# Side-chain replacements in a minibinder against 3-dehydroquinate dehydratase

The target was bacterial 3-dehydroquinate dehydratase.

Target sequence: MDLKTLRTTDQRWEIALLSGPNTTSQLQPADAFERELHMWGDSLGIAVQHFQSNHEGKLLEYVHANAGHVNGFLVNPGGLVRVGESLRHVLKDAKKPAIEVHLSQEELRGESIFAPSVTGIFAGPGRHAVLGALVALSLALDDLDFLNPEGTSEINRSHGNPRSLYG

Starting binder sequence: SEEELMQYLLLIKALHDAIKSLPREERERVGLEEQSYQRDAGNLEENIDGLARFRDWLAREFPDNPAVAEAKARVERIRAQ

Modelled complex:
Amino acid sequence: MDLKTLRTTDQRWEIALLSGPNTTSQLQPADAFERELHMWGDSLGIAVQHFQSNHEGKLLEYVHANAGHVNGFLVNPGGLVRVGESLRHVLKDAKKPAIEVHLSQEELRGESIFAPSVTGIFAGPGRHAVLGALVALSLALDDLDFLNPEGTSEINRSHGNPRSLYG
Amino acid sequence: SEEELMQYLLLIKALHDAIKSLPREERERVGLEEQSYQRDAGNLEENIDGLARFRDWLAREFPDNPAVAEAKARVERIRAQ
Repeated sequence: MDLKTLRTTDQRWEIALLSGPNTTSQLQPADAFERELHMWGDSLGIAVQHFQSNHEGKLLEYVHANAGHVNGFLVNPGGLVRVGESLRHVLKDAKKPAIEVHLSQEELRGESIFAPSVTGIFAGPGRHAVLGALVALSLALDDLDFLNPEGTSEINRSHGNPRSLYG
Repeated sequence: SEEELMQYLLLIKALHDAIKSLPREERERVGLEEQSYQRDAGNLEENIDGLARFRDWLAREFPDNPAVAEAKARVERIRAQ
């Protein structure tokens, strides 16, 4: 499937997917999921990397280590969805667009604490929520000048409304 | 199905184009409304229907916006296939 026709630029954005505690069963087999992410990235013309941990601290360290070179994040909070305040803060401080993803609708029926730090939420059956989020984030990154007409580099200031990037 | 997945992705693109045509001050409200349609969906077919309903809401909310009207027509063609 050639998804590059959805894009408005040829820029090879670098996007990192974070997967929090207890997401492992949603992502099995792990090597098959990693290959699928790579295939989707190639189809969109972007670079995708994935980090899963049951340890919130390792997710924080990952964001710190990678925020300088990634253009945006997807976050599947898993067990952190209502309690991961440290992860939410580090994502906000990275000043990169982020989209929250969930592979189970049931987990999202309550409120997520991540909404103030993300520009959108994708939920649905299986892995397609991840692909939808990759498309949405890539399109938003393609139009970053439109979303920051004053030329500011601080997305949070221009994005005083991170959810307004669209879904 | 692969056909349903492509419909889903094309809906996302059509909605992106419509939302980017809106005044900046409307984007927070529109984004929150869009998220509610995705949060309530349970499978790919329900997500497609949810995004189509969001598109209908968008067209009612901004009835004079040409890009929103164009996005609505594009979504209708996608679903008719």

All structures and outcomes were computed rather than measured, with a model's score of the interface standing in for binding.

## The loop and the start of helix 1

The first variant, N43S, scored level with the starting design. Asn43, in a binder loop, only grazed target Pro125, and serine did the same. Neighbouring binder Leu44 settled against that proline without evident benefit, so the starting sequence remained the working design.

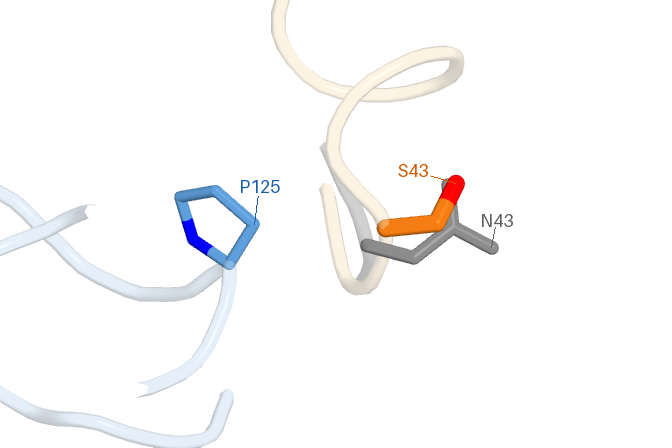
N43S beside target Pro125, with the old side chain in gray, the new one in orange and the target in blue. Dashes in these pictures mark polar contacts in a single prediction; the description keeps to bonds found in a majority of the models.

L5V, in helix 1, made no appreciable difference to the score and was not kept. Leucine had rested against target Met1, His128 and Leu131, whereas the shorter valine reached only His128. Binder Met6 picked up target Leu3, which may have offset the loss, although binder Gln35 also left target Ile121.

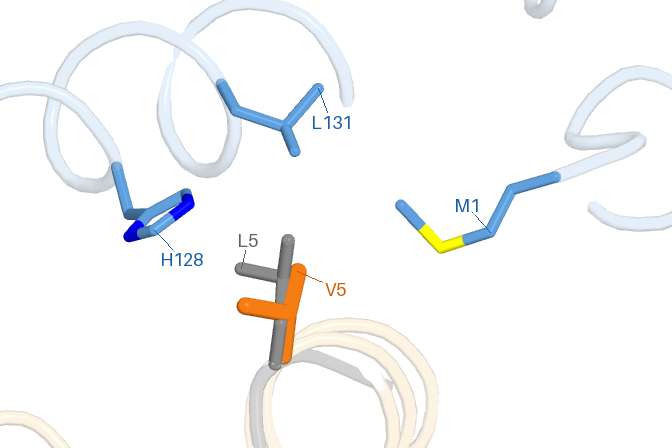
L5V with target Met1, His128 and Leu131.

## Helices 2 and 3

With R27H, the variant was on a par with the working design, and arginine stayed. Both side chains lay against target Phe146 from helix 2, suggesting that either could cover the ring. A new hydrogen bond from binder Gln38 to the backbone of target Ile121 brought no advantage.

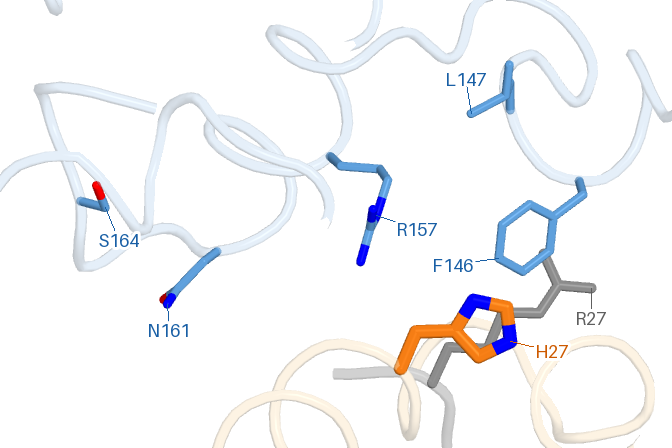
R27H near target Phe146, Leu147 and Ser164.

G31A was likewise neutral by the score and was set aside. Alanine generally suits a helix better than glycine, but neither made a lasting target contact from this spot in helix 2. Binder Leu44 again came to rest on target Pro125.

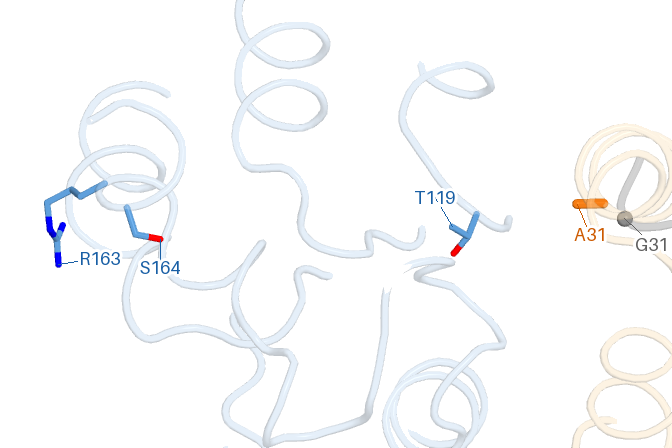
G31A with target Thr119, Arg163 and Ser164.

N47K, in helix 3, was superior by the score and entered the working design. Asparagine had only skimmed target Ala123, Gly124 and Pro125. Lysine hydrogen-bonded to the backbone of target Ala123, Gly124 and Gly167 and lay against Pro125 and Gly167, its length probably delivering an amino group to carbonyls that asparagine could not engage. The pose also shifted: binder Glu34 bonded to the backbone of target Tyr166 and binder Leu44 met target Pro125, while binder Gln35 left target Ile121.

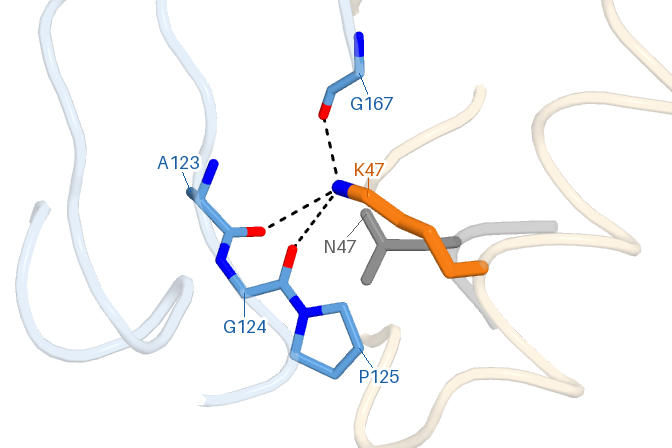
N47K with target Ala123, Gly124, Pro125 and Gly167.

## Around target Leu139 and Pro125

Against this new working design, H16Y was inferior by the score. In helix 1, histidine had nestled against target Leu139 and Phe146. Tyrosine kept Leu139, bonded to its backbone and reached target Ala140, but gave up Phe146. Binder Ile12 also lost target Ala136, and binder Glu34 lost its bond to target Tyr166. The larger ring seemed to disturb more than its hydrogen bond repaid.

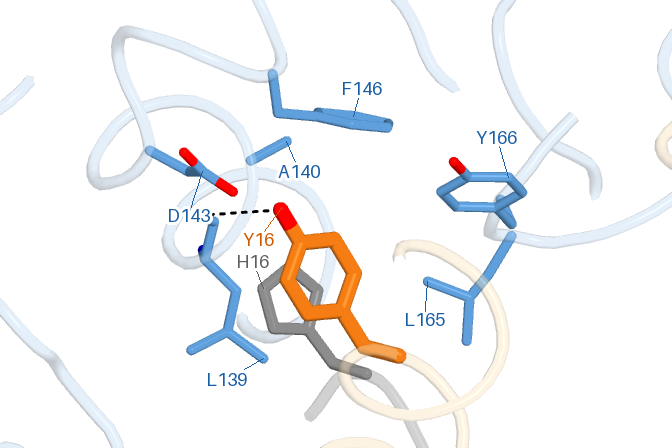
H16Y among target Leu139, Ala140, Asp143 and Phe146.

The replacement L44P proved far inferior by the score. Leucine in helix 3 had covered target Pro125 and His128, while proline scarcely reached Pro125. Binder Tyr8 parted from target Gly132, and the bond from binder Glu34 to target Tyr166 disappeared. Besides removing hydrophobic surface, proline may have distorted the helix, since it restricts the backbone and lacks an amide hydrogen.

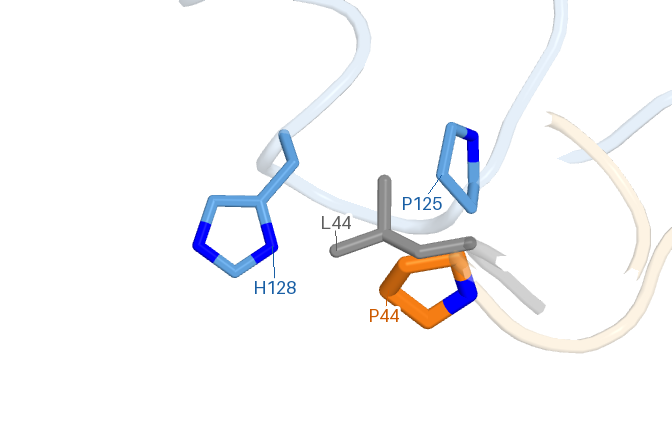
L44P opposite target Pro125 and His128.

## The target's C-terminal segment

G31K scored about the same as the working design, so glycine remained. The pose shifted, and faint contacts with target Arg163 and Ser164 gave way to equally faint ones with Thr119, Tyr166 and Gly167. Gains elsewhere, including a salt bridge from binder Arg24 to target Asp145, may have been cancelled by losses such as the contact of binder Arg27 with target Phe146.

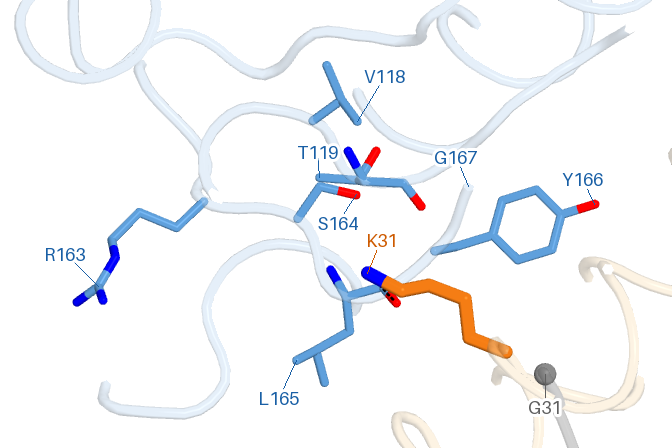
G31K near target Thr119 and the stretch from Arg163 to Gly167.

E34R, in helix 2, gave a variant superior by the score and was carried forward alongside N47K. Glutamate had touched target Leu165 and Tyr166 and bonded to the backbone of both; arginine did so only with Tyr166. Binder Ile19 gained target Phe146, but binder Leu5, Tyr8 and Leu44 lost contacts, so the contacts alone did not explain the gain. Possibly a positive hydrogen-bond donor suited the carbonyls near the target's chain end better than an acid did.

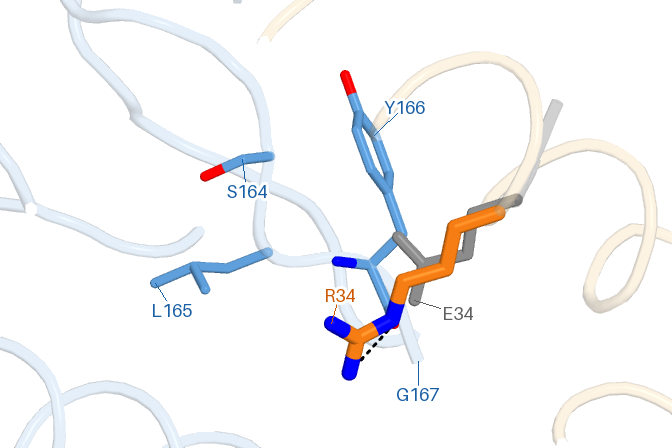
E34R alongside target Ser164, Leu165, Tyr166 and Gly167.

By the score, I19Y in helix 1 was inferior to the updated working design. Tyrosine preserved isoleucine's contact with target Phe146 and added target Ser164, including a backbone hydrogen bond, while binder Leu44 regained target His128. Nothing in these contacts accounted for the decline, though the bulkier ring may have been awkward to accommodate.

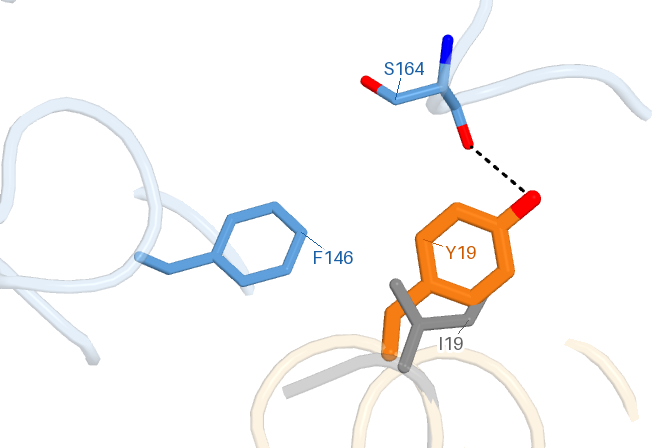
I19Y with target Phe146 and Ser164.

Back in helix 2, R34V came out inferior by the score, and Arg34 was retained. Valine merely brushed target Ser164 and Tyr166, and its side chain could not reproduce arginine's hydrogen bond to the Tyr166 backbone. Binder Gln35 lost that tyrosine too. Binder Leu5, Tyr8 and Leu44 recovered their earlier contacts, which suggested that reach and hydrogen bonding at position 34 mattered more than those did.

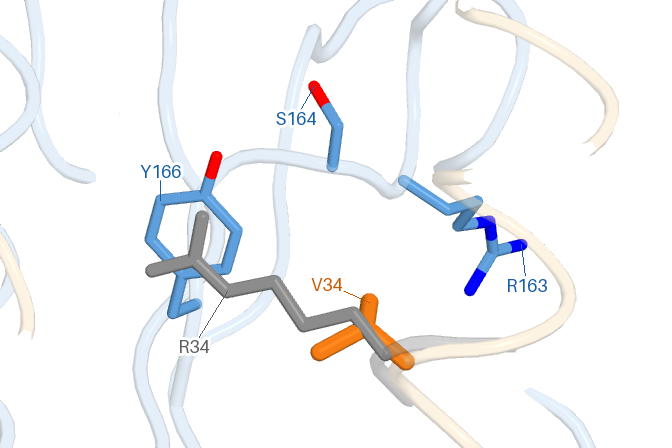
R34V with target Arg163, Ser164 and Tyr166.

## The rim and beyond

K20Y, in helix 1, left the score essentially unchanged and was not adopted. Tyrosine lay against target Asp143 and Phe146 as lysine had, but could not form the salt bridge to Asp143. New hydrogen bonds, from binder His16 to target Asp143 and from binder Arg27 to the target Asp145 backbone, perhaps compensated, even as binder Asp17 drew near the like charge of Asp143.

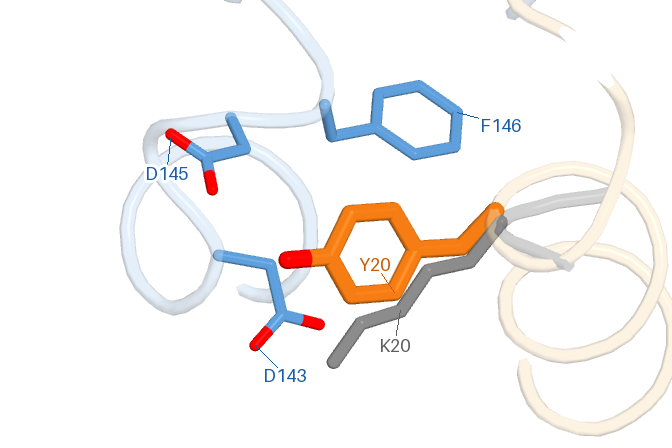
K20Y facing target Asp143, Asp145 and Phe146.

The R39N variant was comparable to the working design, which stayed as it was. Arginine and asparagine alike made only glancing contact from helix 2 with target Gln105, so length and charge seemed to matter little here. Changes elsewhere, such as binder Leu5 regaining target Met1 and binder Gln38 leaving target Gly167, had no clear net effect.

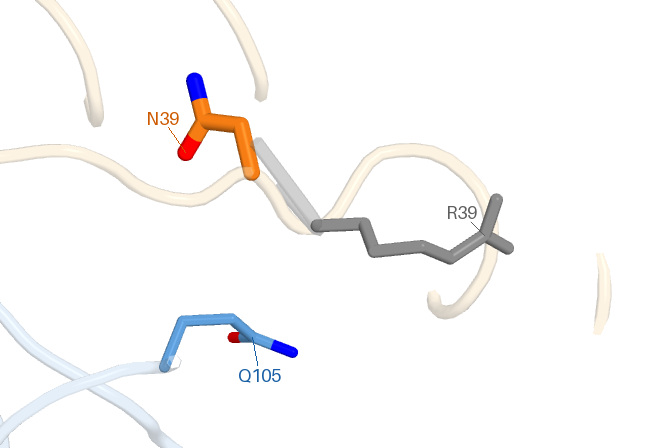
R39N beside target Gln105.

R55M, in helix 3, was superior by the score and joined N47K and E34R in the working design. Neither arginine nor methionine engaged the target consistently, so the contacts offered no explanation. An effect on the binder's own helical packing was conceivable, but only as a guess.

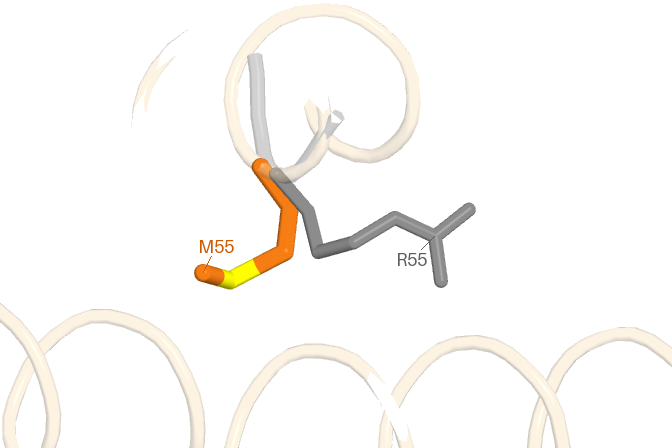
R55M, with no target residue near enough to be drawn.

## Around target Ala123 and Leu139

With K47F, the variant was far inferior to that working design by the score. The ring rested on target Gly124 and Pro125 but could not replace lysine's hydrogen bonds to the backbone of target Ala123 and Gly167. Despite gains in helix 1, binder Arg27, Arg34 and Gln35 all lost contacts along the target's C-terminal segment. Together with the earlier asparagine, this pointed to a need for both length and a hydrogen-bond donor at position 47.

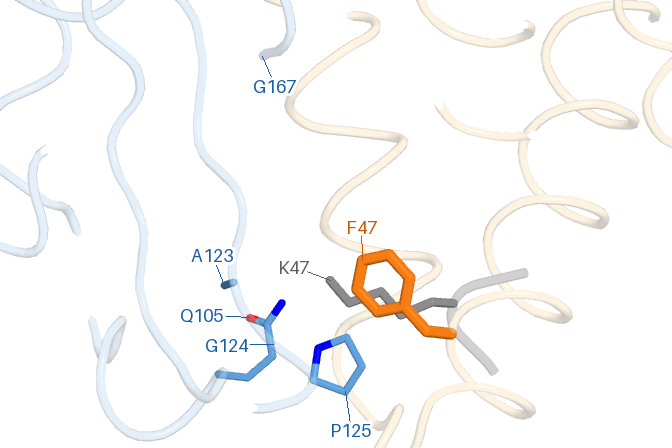
K47F with target Ala123, Gly124, Pro125 and Gly167.

H16R was also inferior by a wide margin. Arginine bonded to target Thr8 and the backbone of Leu6 and Leu139, reached Tyr166 and formed a salt bridge with Asp143. However, histidine's contact with target Phe146 vanished and the pose shifted, taking binder Met6 and Leu9 off target Leu3, and Leu9 off target Leu131. As with tyrosine, a larger residue at position 16 apparently gained polar bonds at the expense of the surrounding hydrophobic fit.

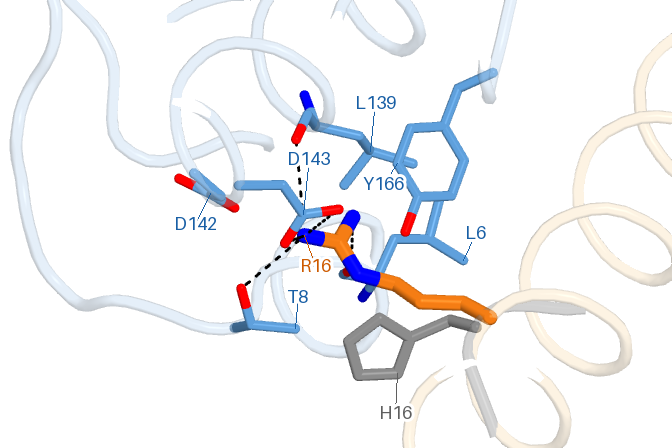
H16R, with the old binder laid onto the new pose, near target Leu6, Thr8, Leu139 and Asp143.

## Along helices 2 and 1

L32V, in helix 2, scored on a level with the working design and was not carried forward. Leucine had been at the very edge of contact with target Arg163 and Tyr166, and valine made no persistent contact, so there was probably little to lose.

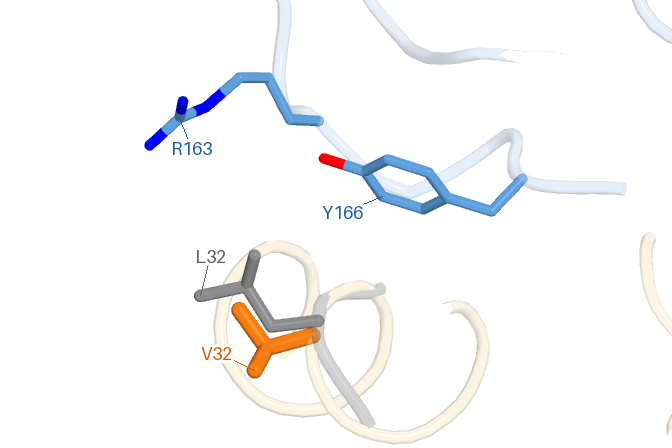
L32V with target Arg163 and Tyr166.

For K13N, in helix 1, the result was far inferior by the score. Lysine had lain against target Leu6 and Leu139, presumably through the hydrocarbon part of its side chain. The variant could not be placed reliably on the target, leaving its contacts unknown. Asparagine, short, polar and less favourable in a helix, may have been unable to span those leucines.

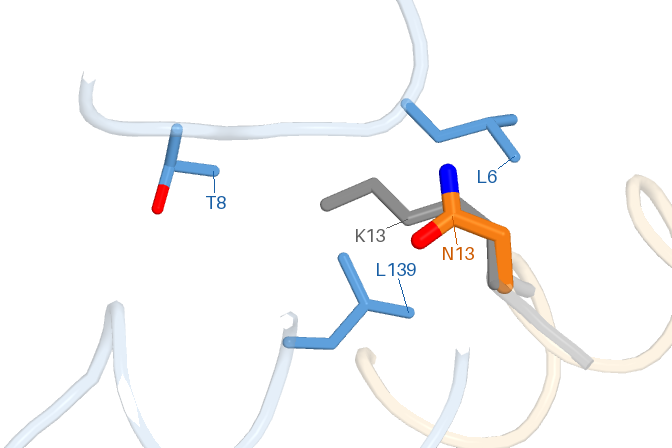
K13N, with the variant laid onto the earlier design's pose, near target Leu6, Thr8 and Leu139.

## The whole interface

The best design carried N47K, E34R and R55M. It was far superior to the starting design by the score, and its interface was predicted with confidence.

Final binder sequence: SEEELMQYLLLIKALHDAIKSLPREERERVGLERQSYQRDAGNLEEKIDGLARFMDWLAREFPDNPAVAEAKARVERIRAQ

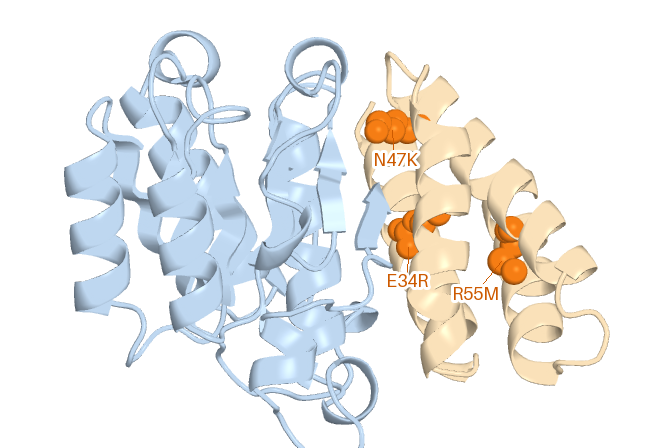
The final complex, with the target in pale blue, the binder in pale orange and the side chains that differ from the start as orange spheres.

The predictions favored a binder that laid a largely hydrophobic face of helix 1 against the target. Binder Leu5, Met6, Leu9 and Ile12 covered a surface including target Met1, Leu3, Phe122, Leu131, Val135 and Ala136. Farther along, the preferred residues were a long lysine at position 13 against target Leu6 and Leu139, a compact histidine at 16 against Leu139 and Phe146, and isoleucine rather than tyrosine at 19 against Phe146.

From helices 2 and 3, the predictions favored long, positive hydrogen-bond donors directed at the target's backbone: binder Lys47 to Ala123 and Gly167, and binder Arg34 to Ser164 and Tyr166. Binder Leu44 supplied hydrophobic cover for target Pro125, and methionine was preferred at 55 for reasons the contacts did not reveal. Binder positions 5, 20, 27, 31, 32, 39 and 43 tolerated the replacements tried without benefiting from them.

For predicted binding, the things to avoid were proline at 44, a short polar residue at 13, and nonpolar side chains at 34 or 47. Larger residues at 16 or 19 were also disfavored, even when they added hydrogen bonds of their own.